The starting design, a 122-residue nanobody, sat against a MobA/MobL protein from Alphaproteobacteria, covering one face of a helix and the loops beside it. The structures and effects described here come from a structural model and are plausible predictions that no experiment has checked.

Target sequence: MAQYRFSAQVISRRDGRSAVAAAAYRAGERLHDERLDMPFDYARRDGVEHSEILLPEGAPARFADRHIVWNAVEAVERRSDAQVAREVQLSLPHELTFEQRLELVRDFARTAFTDRGMIADIALHRPDRHGDERNFHAHILLTTRAIAGESFG

Starting design: QLQLVESGGGLVQPGGSLRLSCAASGFTFSIYLMAWVRQPHGKGLEYIATIDTIGSSTWYSDSVKGRFTISRDNAKNTLYLQMNSLKPEDTAMYYCAKTFLFAAGDFLIPYKGQGTQVTVSS

A model of the two together, with the target as the first chain:
Amino acid sequence: MAQYRFSAQVISRRDGRSAVAAAAYRAGERLHDERLDMPFDYARRDGVEHSEILLPEGAPARFADRHIVWNAVEAVERRSDAQVAREVQLSLPHELTFEQRLELVRDFARTAFTDRGMIADIALHRPDRHGDERNFHAHILLTTRAIAGESFG
Amino acid sequence: QLQLVESGGGLVQPGGSLRLSCAASGFTFSIYLMAWVRQPHGKGLEYIATIDTIGSSTWYSDSVKGRFTISRDNAKNTLYLQMNSLKPEDTAMYYCAKTFLFAAGDFLIPYKGQGTQVTVSS
Repeated sequence: MAQYRFSAQVISRRDGRSAVAAAAYRAGERLHDERLDMPFDYARRDGVEHSEILLPEGAPARFADRHIVWNAVEAVERRSDAQVAREVQLSLPHELTFEQRLELVRDFARTAFTDRGMIADIALHRPDRHGDERNFHAHILLTTRAIAGESFG
Repeated sequence: QLQLVESGGGLVQPGGSLRLSCAASGFTFSIYLMAWVRQPHGKGLEYIATIDTIGSSTWYSDSVKGRFTISRDNAKNTLYLQMNSLKPEDTAMYYCAKTFLFAAGDFLIPYKGQGTQVTVSS
């Protein structure tokens, strides 16, 4: 029986975490964290089928760049215990094609998040090599502050 | 232009049966999870059954498990709910819904249409 799971968590500096690191890991990319002045390099990560940033209407176009948006998020937070992002993870039907799973994730992310003014960084993953071969899933990394002009409020 | 049109409700005696249908249009029906939710008069929504894209996996709330059966026909873009052994507490407006999850959540996609009334009364 297929398992459809949903989980949500907060990405917090209190736990030693970074929004830039979270984005790099989920997208399987190398990103430089300007606040910490260090790279997070997950470009060798296997299993990332696709990643993209979905912007709400009226958002600055430059925020579609993963390095720009997550460093902008980190730059506006001054507290050492800041909650810098939220993450949602959901299972996707394994019987669908990649293009169909992408359609679902885009629809969900738009309906639930970007229509409400959040920026959503989506990443679609294949099942882990040693796990359930049916466990296709998506990570959706979300901004927590409202967009204010060319920055965050 | 997403449309979900429920039908098949009515008045039935306790212990009776009904089959609800939901005609879907305006989206690719076969790739979405589908659900039945109900709303008793003056109360909130209750998710009662969910079915995966091909009908291989289902979920039922404890209140209906063993009595209700969700099914779908992707060739006809239609969702069904077979309701057996009906009880007065099953009285509600029934809606079908396009969903991403087997269980209820605040971010679930709103359902369409006016629903279909099921009334179980002696």

Binder residues I31, Y32 and F100 lay along the target helix spanning Q100 to F108, and binder K98 formed a salt bridge with target D107. Binder L33, L101, F102 and F107 gathered around the target's Y4 and F6, while binder T53 hydrogen-bonded to target E95.

The first variant, I31Q, replaced an isoleucine nestled against target L96, Q100 and E103. It underperformed the start badly in silico, and the model could not place it reliably. A polar amide probably suited this spot less well than a compact hydrocarbon side chain.

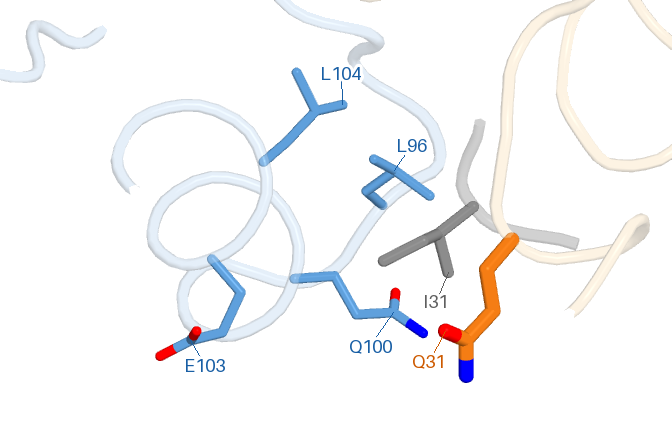
I31Q beside target L96, Q100, E103 and L104, with the old side chain in gray, the new one in orange and target residues in blue. Only one of the repeated predictions is pictured each time, with dashes for its possible hydrogen bonds; the text counts only contacts that most of the models share.

The next variant paired L33V, at a leucine touching target Y4, with A103L, at an alanine with no lasting contact. Predicted affinity increased, and this became the running best. Neither new side chain held a steady contact, but the binder shifted: its I31 reached target L104, its F102 reached target L90, and its F107 left target F6. The benefit may have come from this repositioning and could not be assigned to either change alone.

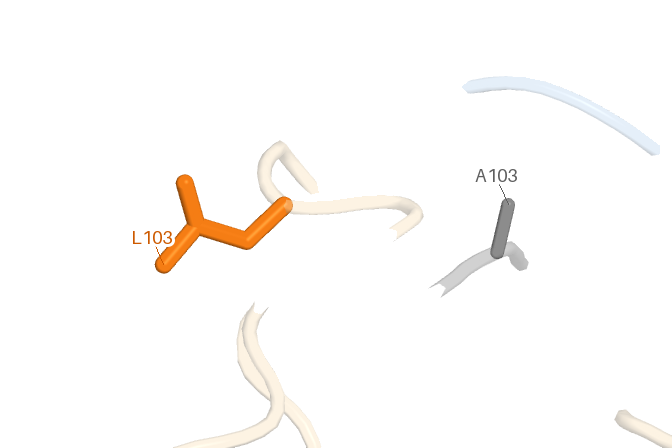
A103L, with the old binder superimposed on the new pose.

F100I removed a ring that lay against target L104, D107, F108 and T111. The variant was far inferior by the score and had no dependable binding position. With the rest of the loop unchanged, the smaller isoleucine apparently could not stand in for the ring.

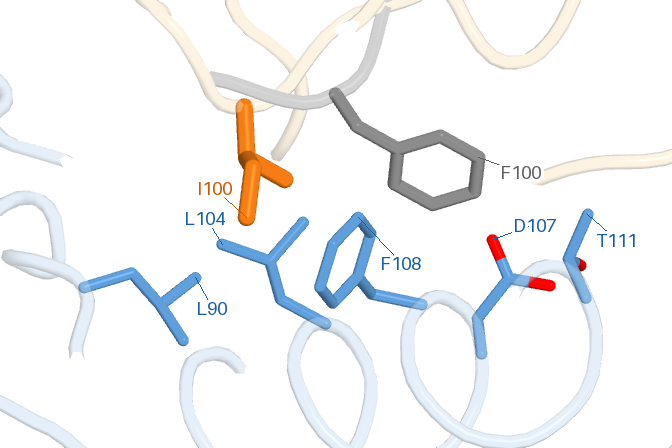
F100I among target L90, L104, D107, F108 and T111.

L101T altered a leucine that now rested on target Y4 and P93. Predicted affinity decreased. Threonine only grazed Y4, suggesting that the shorter, more polar side chain gave up hydrophobic contact and gained nothing in return.

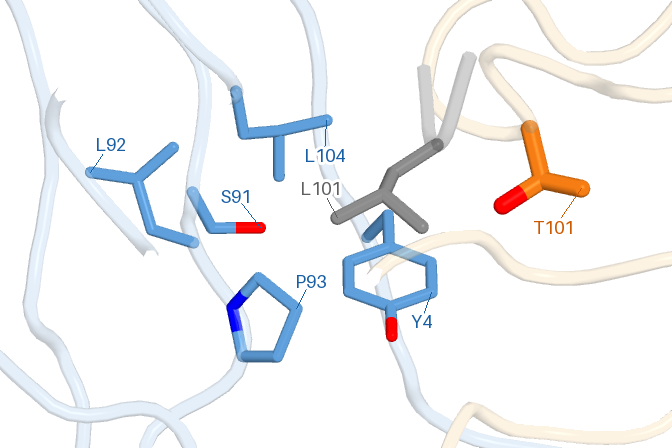
L101T near target Y4, S91, L92 and P93.

S57Y and L101S together changed a serine touching target M1 and the same leucine over Y4 and P93. This variant fell far below the running best in silico, and its placement was uncertain. Loss of the leucine's contacts was a plausible cause, though the bulky tyrosine may also have contributed.

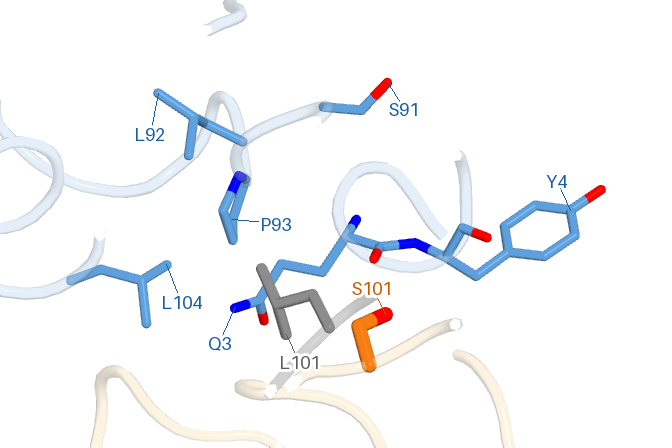
L101S near target Q3, Y4, S91 and P93.

T53Q and S57R replaced the threonine bonded to target E95 and the serine beside target M1. Predicted affinity was essentially unchanged, and neither change was kept. In a shifted pose, the glutamine brushed target P93 and L96, and the arginine brushed M1 and Q3. Binder D52 moved away from the like-charged E95 while binder F102 lost target L90, so gains and losses may have cancelled.

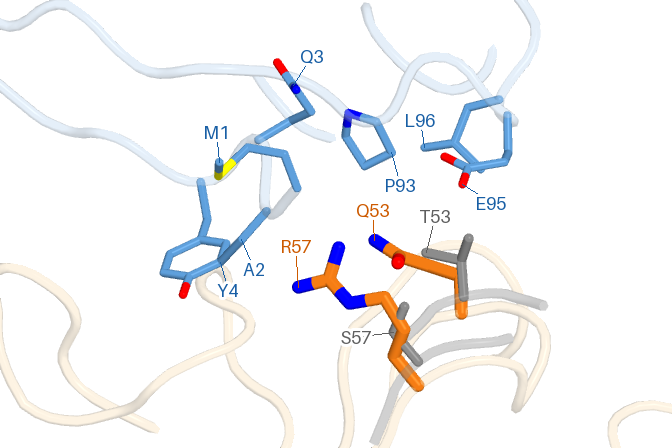
T53Q and S57R with target M1, Q3, P93, E95 and L96.

In the variant with T28K and L108S, the old threonine had hydrogen-bonded to target E103, and the leucine had no regular partner. It was inferior by the score. Lysine formed a salt bridge with E103, and serine stayed free of the target. The binder moved, bringing its L101 and F107 onto target F6 but separating its I31, T53 and F102 from target L104, E95 and L90, respectively. Those losses perhaps outweighed the new charge pair.

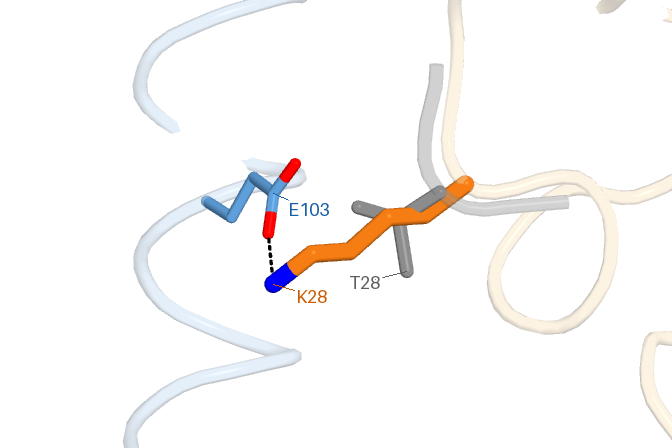
T28K beside target E103.

T28R and L101I changed that same threonine and the leucine on target Y4 and P93. The result was about level in silico, so the running best stood. Arginine paired with E103, and isoleucine touched Y4 and the target stretch from L90 to P93. The contacts did not explain why these additions brought no gain.

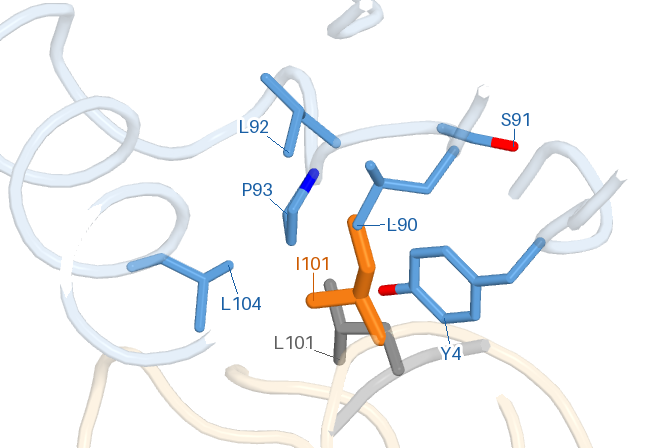
L101I with target Y4, L90, S91, L92 and P93.

I31L and Y32L altered two neighbors: the isoleucine set among target L96, Q100, E103 and L104, and the tyrosine that leaned on L104 and hydrogen-bonded to D107. Predicted affinity decreased sharply, and no convincing complex emerged. Leucine branches differently from isoleucine and lacks tyrosine's hydroxyl, so either change could have spoiled the fit.

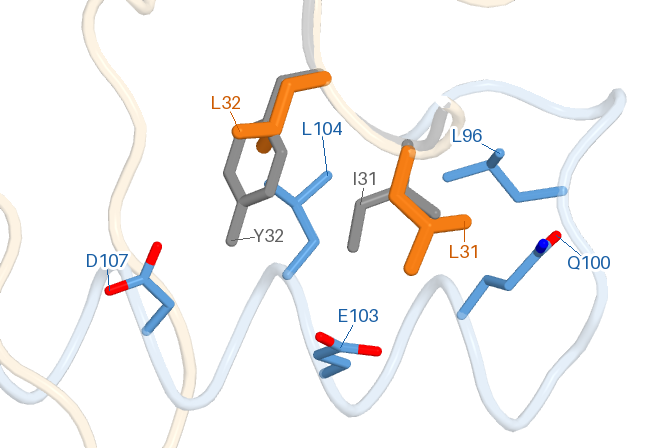
I31L and Y32L superimposed on the earlier pose, with target L96, Q100, E103, L104 and D107.

Y32R changed only the tyrosine facing target L104 and D107. It underperformed by a wide margin, with no trustworthy pose. Although arginine could in principle pair with D107, the site seemed to prefer a rigid ring carrying a hydrogen-bonding group.

Before that variant, S57L had replaced the serine next to target M1, and it too underperformed the running best in silico, though less severely. Leucine still touched M1, while binder L101 gained target F6 and binder F102 lost target L90. That exchange may have been unfavorable, but the contacts gave no clear cause.

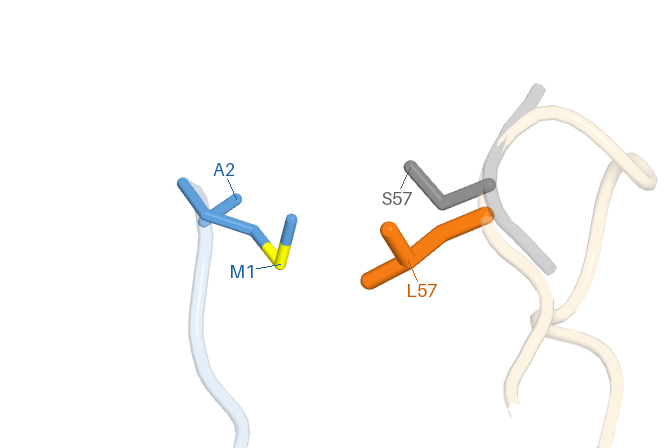
S57L beside target M1 and A2.

Neither change was carried forward, so S57 stayed, and after Y32R the running best still held its tyrosine against the target helix.

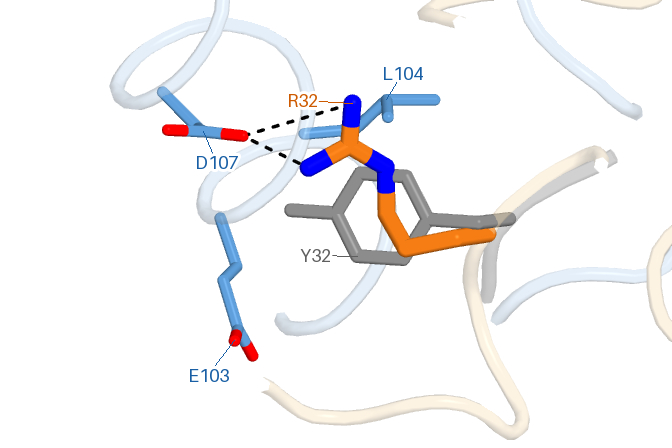
Y32R facing target E103, L104 and D107.

F100I and L101Q together replaced the ring on target L104, D107, F108 and T111 and the leucine on Y4 and P93. Predicted affinity increased greatly, making this the running best. The binder settled into a new position, with isoleucine against target L90, L104 and F108. Glutamine lay against target S91, and their backbones shared a hydrogen bond. Binder T28 also pressed against target E103, and binder T53 added packing and a backbone hydrogen bond with target E95. Since F100I alone had fared poorly, its value evidently depended on its neighbor; together they may have let the loop align with the target strand.

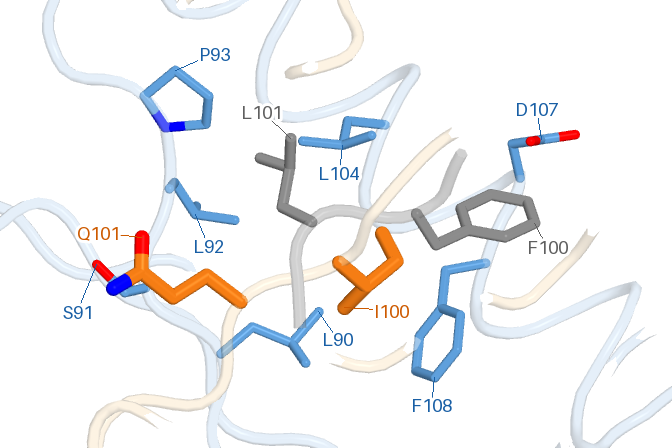
F100I and L101Q with target L90, S91, P93, L104 and F108.

Q101S and L103Q changed the glutamine on target S91 and a leucine that now touched target Q89, S91 and H137, with a backbone hydrogen bond to Q89. The variant was much inferior by the score and could not be positioned with confidence. The backbone pairing probably needed support from one or both of the old side chains.

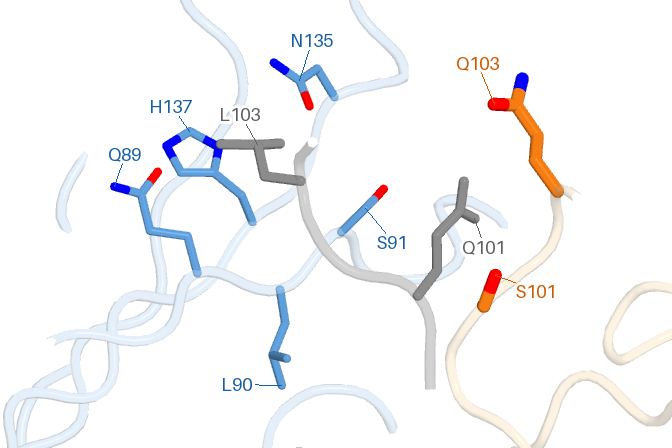
Q101S and L103Q superimposed on the earlier pose, with target Q89, L90, S91 and H137.

P110L replaced a proline in faint contact with target A2 and Y4. It outperformed the running best in silico and was carried forward. Leucine reached target F108, likely extending the hydrophobic cluster around binder I100.

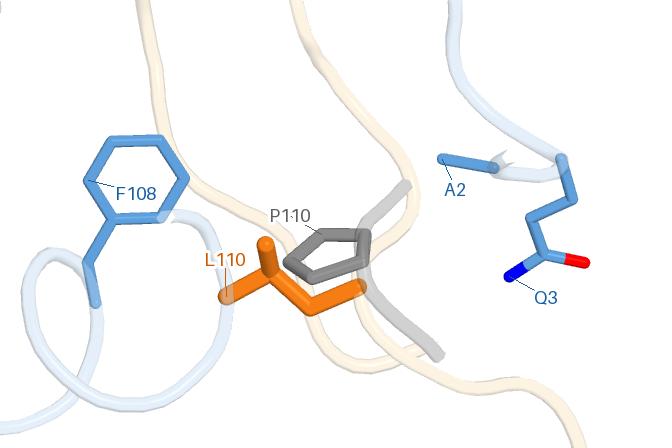
P110L with target A2, Q3 and F108.

Q101P changed the glutamine paired with target S91. Predicted affinity decreased steeply. Proline kept both the contact and a backbone hydrogen bond with S91, so the contacts did not account for the drop. Its rigid ring and missing amide hydrogen may have suited strand pairing poorly.

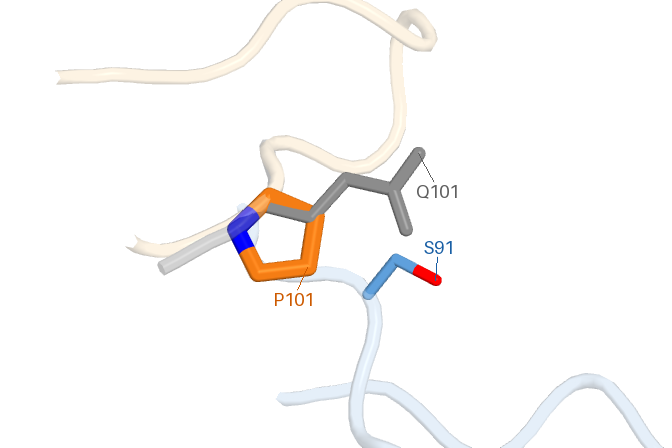
Q101P beside target S91.

I100L swapped the isoleucine against target L90, L104 and F108 for its isomer. The variant was inferior by the score. Leucine touched the same residues, which suggested that isoleucine's branching close to the backbone better suited the pocket or the loop's shape.

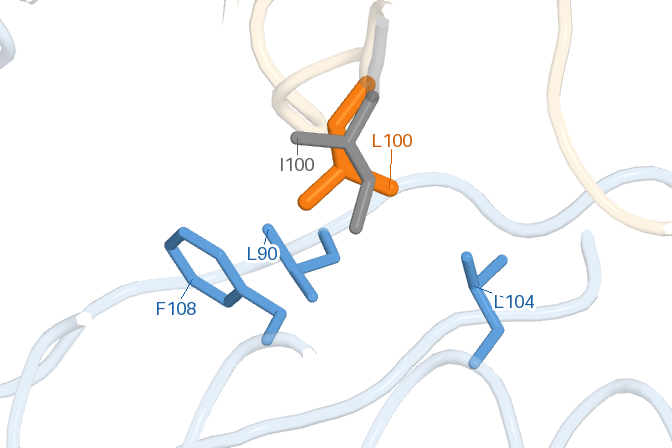
I100L among target L90, L104 and F108.

The best design overall carried L33V, F100I, L101Q, A103L and P110L. It far outperformed the start in silico, and its interface was predicted with confidence.

Final design: QLQLVESGGGLVQPGGSLRLSCAASGFTFSIYVMAWVRQPHGKGLEYIATIDTIGSSTWYSDSVKGRFTISRDNAKNTLYLQMNSLKPEDTAMYYCAKTIQFLAGDFLILYKGQGTQVTVSS

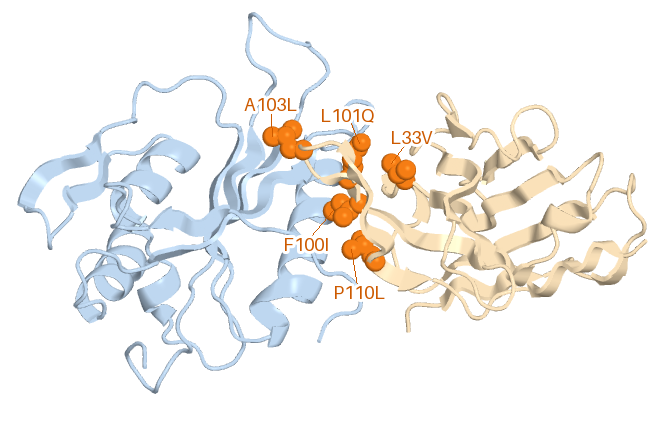
The final complex, with the target in pale blue, the binder in pale orange and side chains that differ from the start as orange spheres.

The predictions favored a binder that gripped both the target's helix and the nearby strand. On the helix, they favored binder I31 for hydrophobic fit, with Y32 and K98 engaging target D107. The patch formed by target L90, L104 and F108 suited aliphatic side chains, isoleucine at binder position 100 and leucine at 110. Along the strand, binder Q101 and L103 paired backbones with target S91 and Q89, while the ring of F102 lay against target F6, V88 and L90. Binder L108 covered target Y4, F6 and F108, and binder T53 held target E95. The predictions argued against glutamine at 31, replacing the tyrosine at 32, small polar residues or proline at 101, and isoleucine at 100 without glutamine beside it. Variants with positive charge at 28 or larger side chains at 57 offered no predicted gain.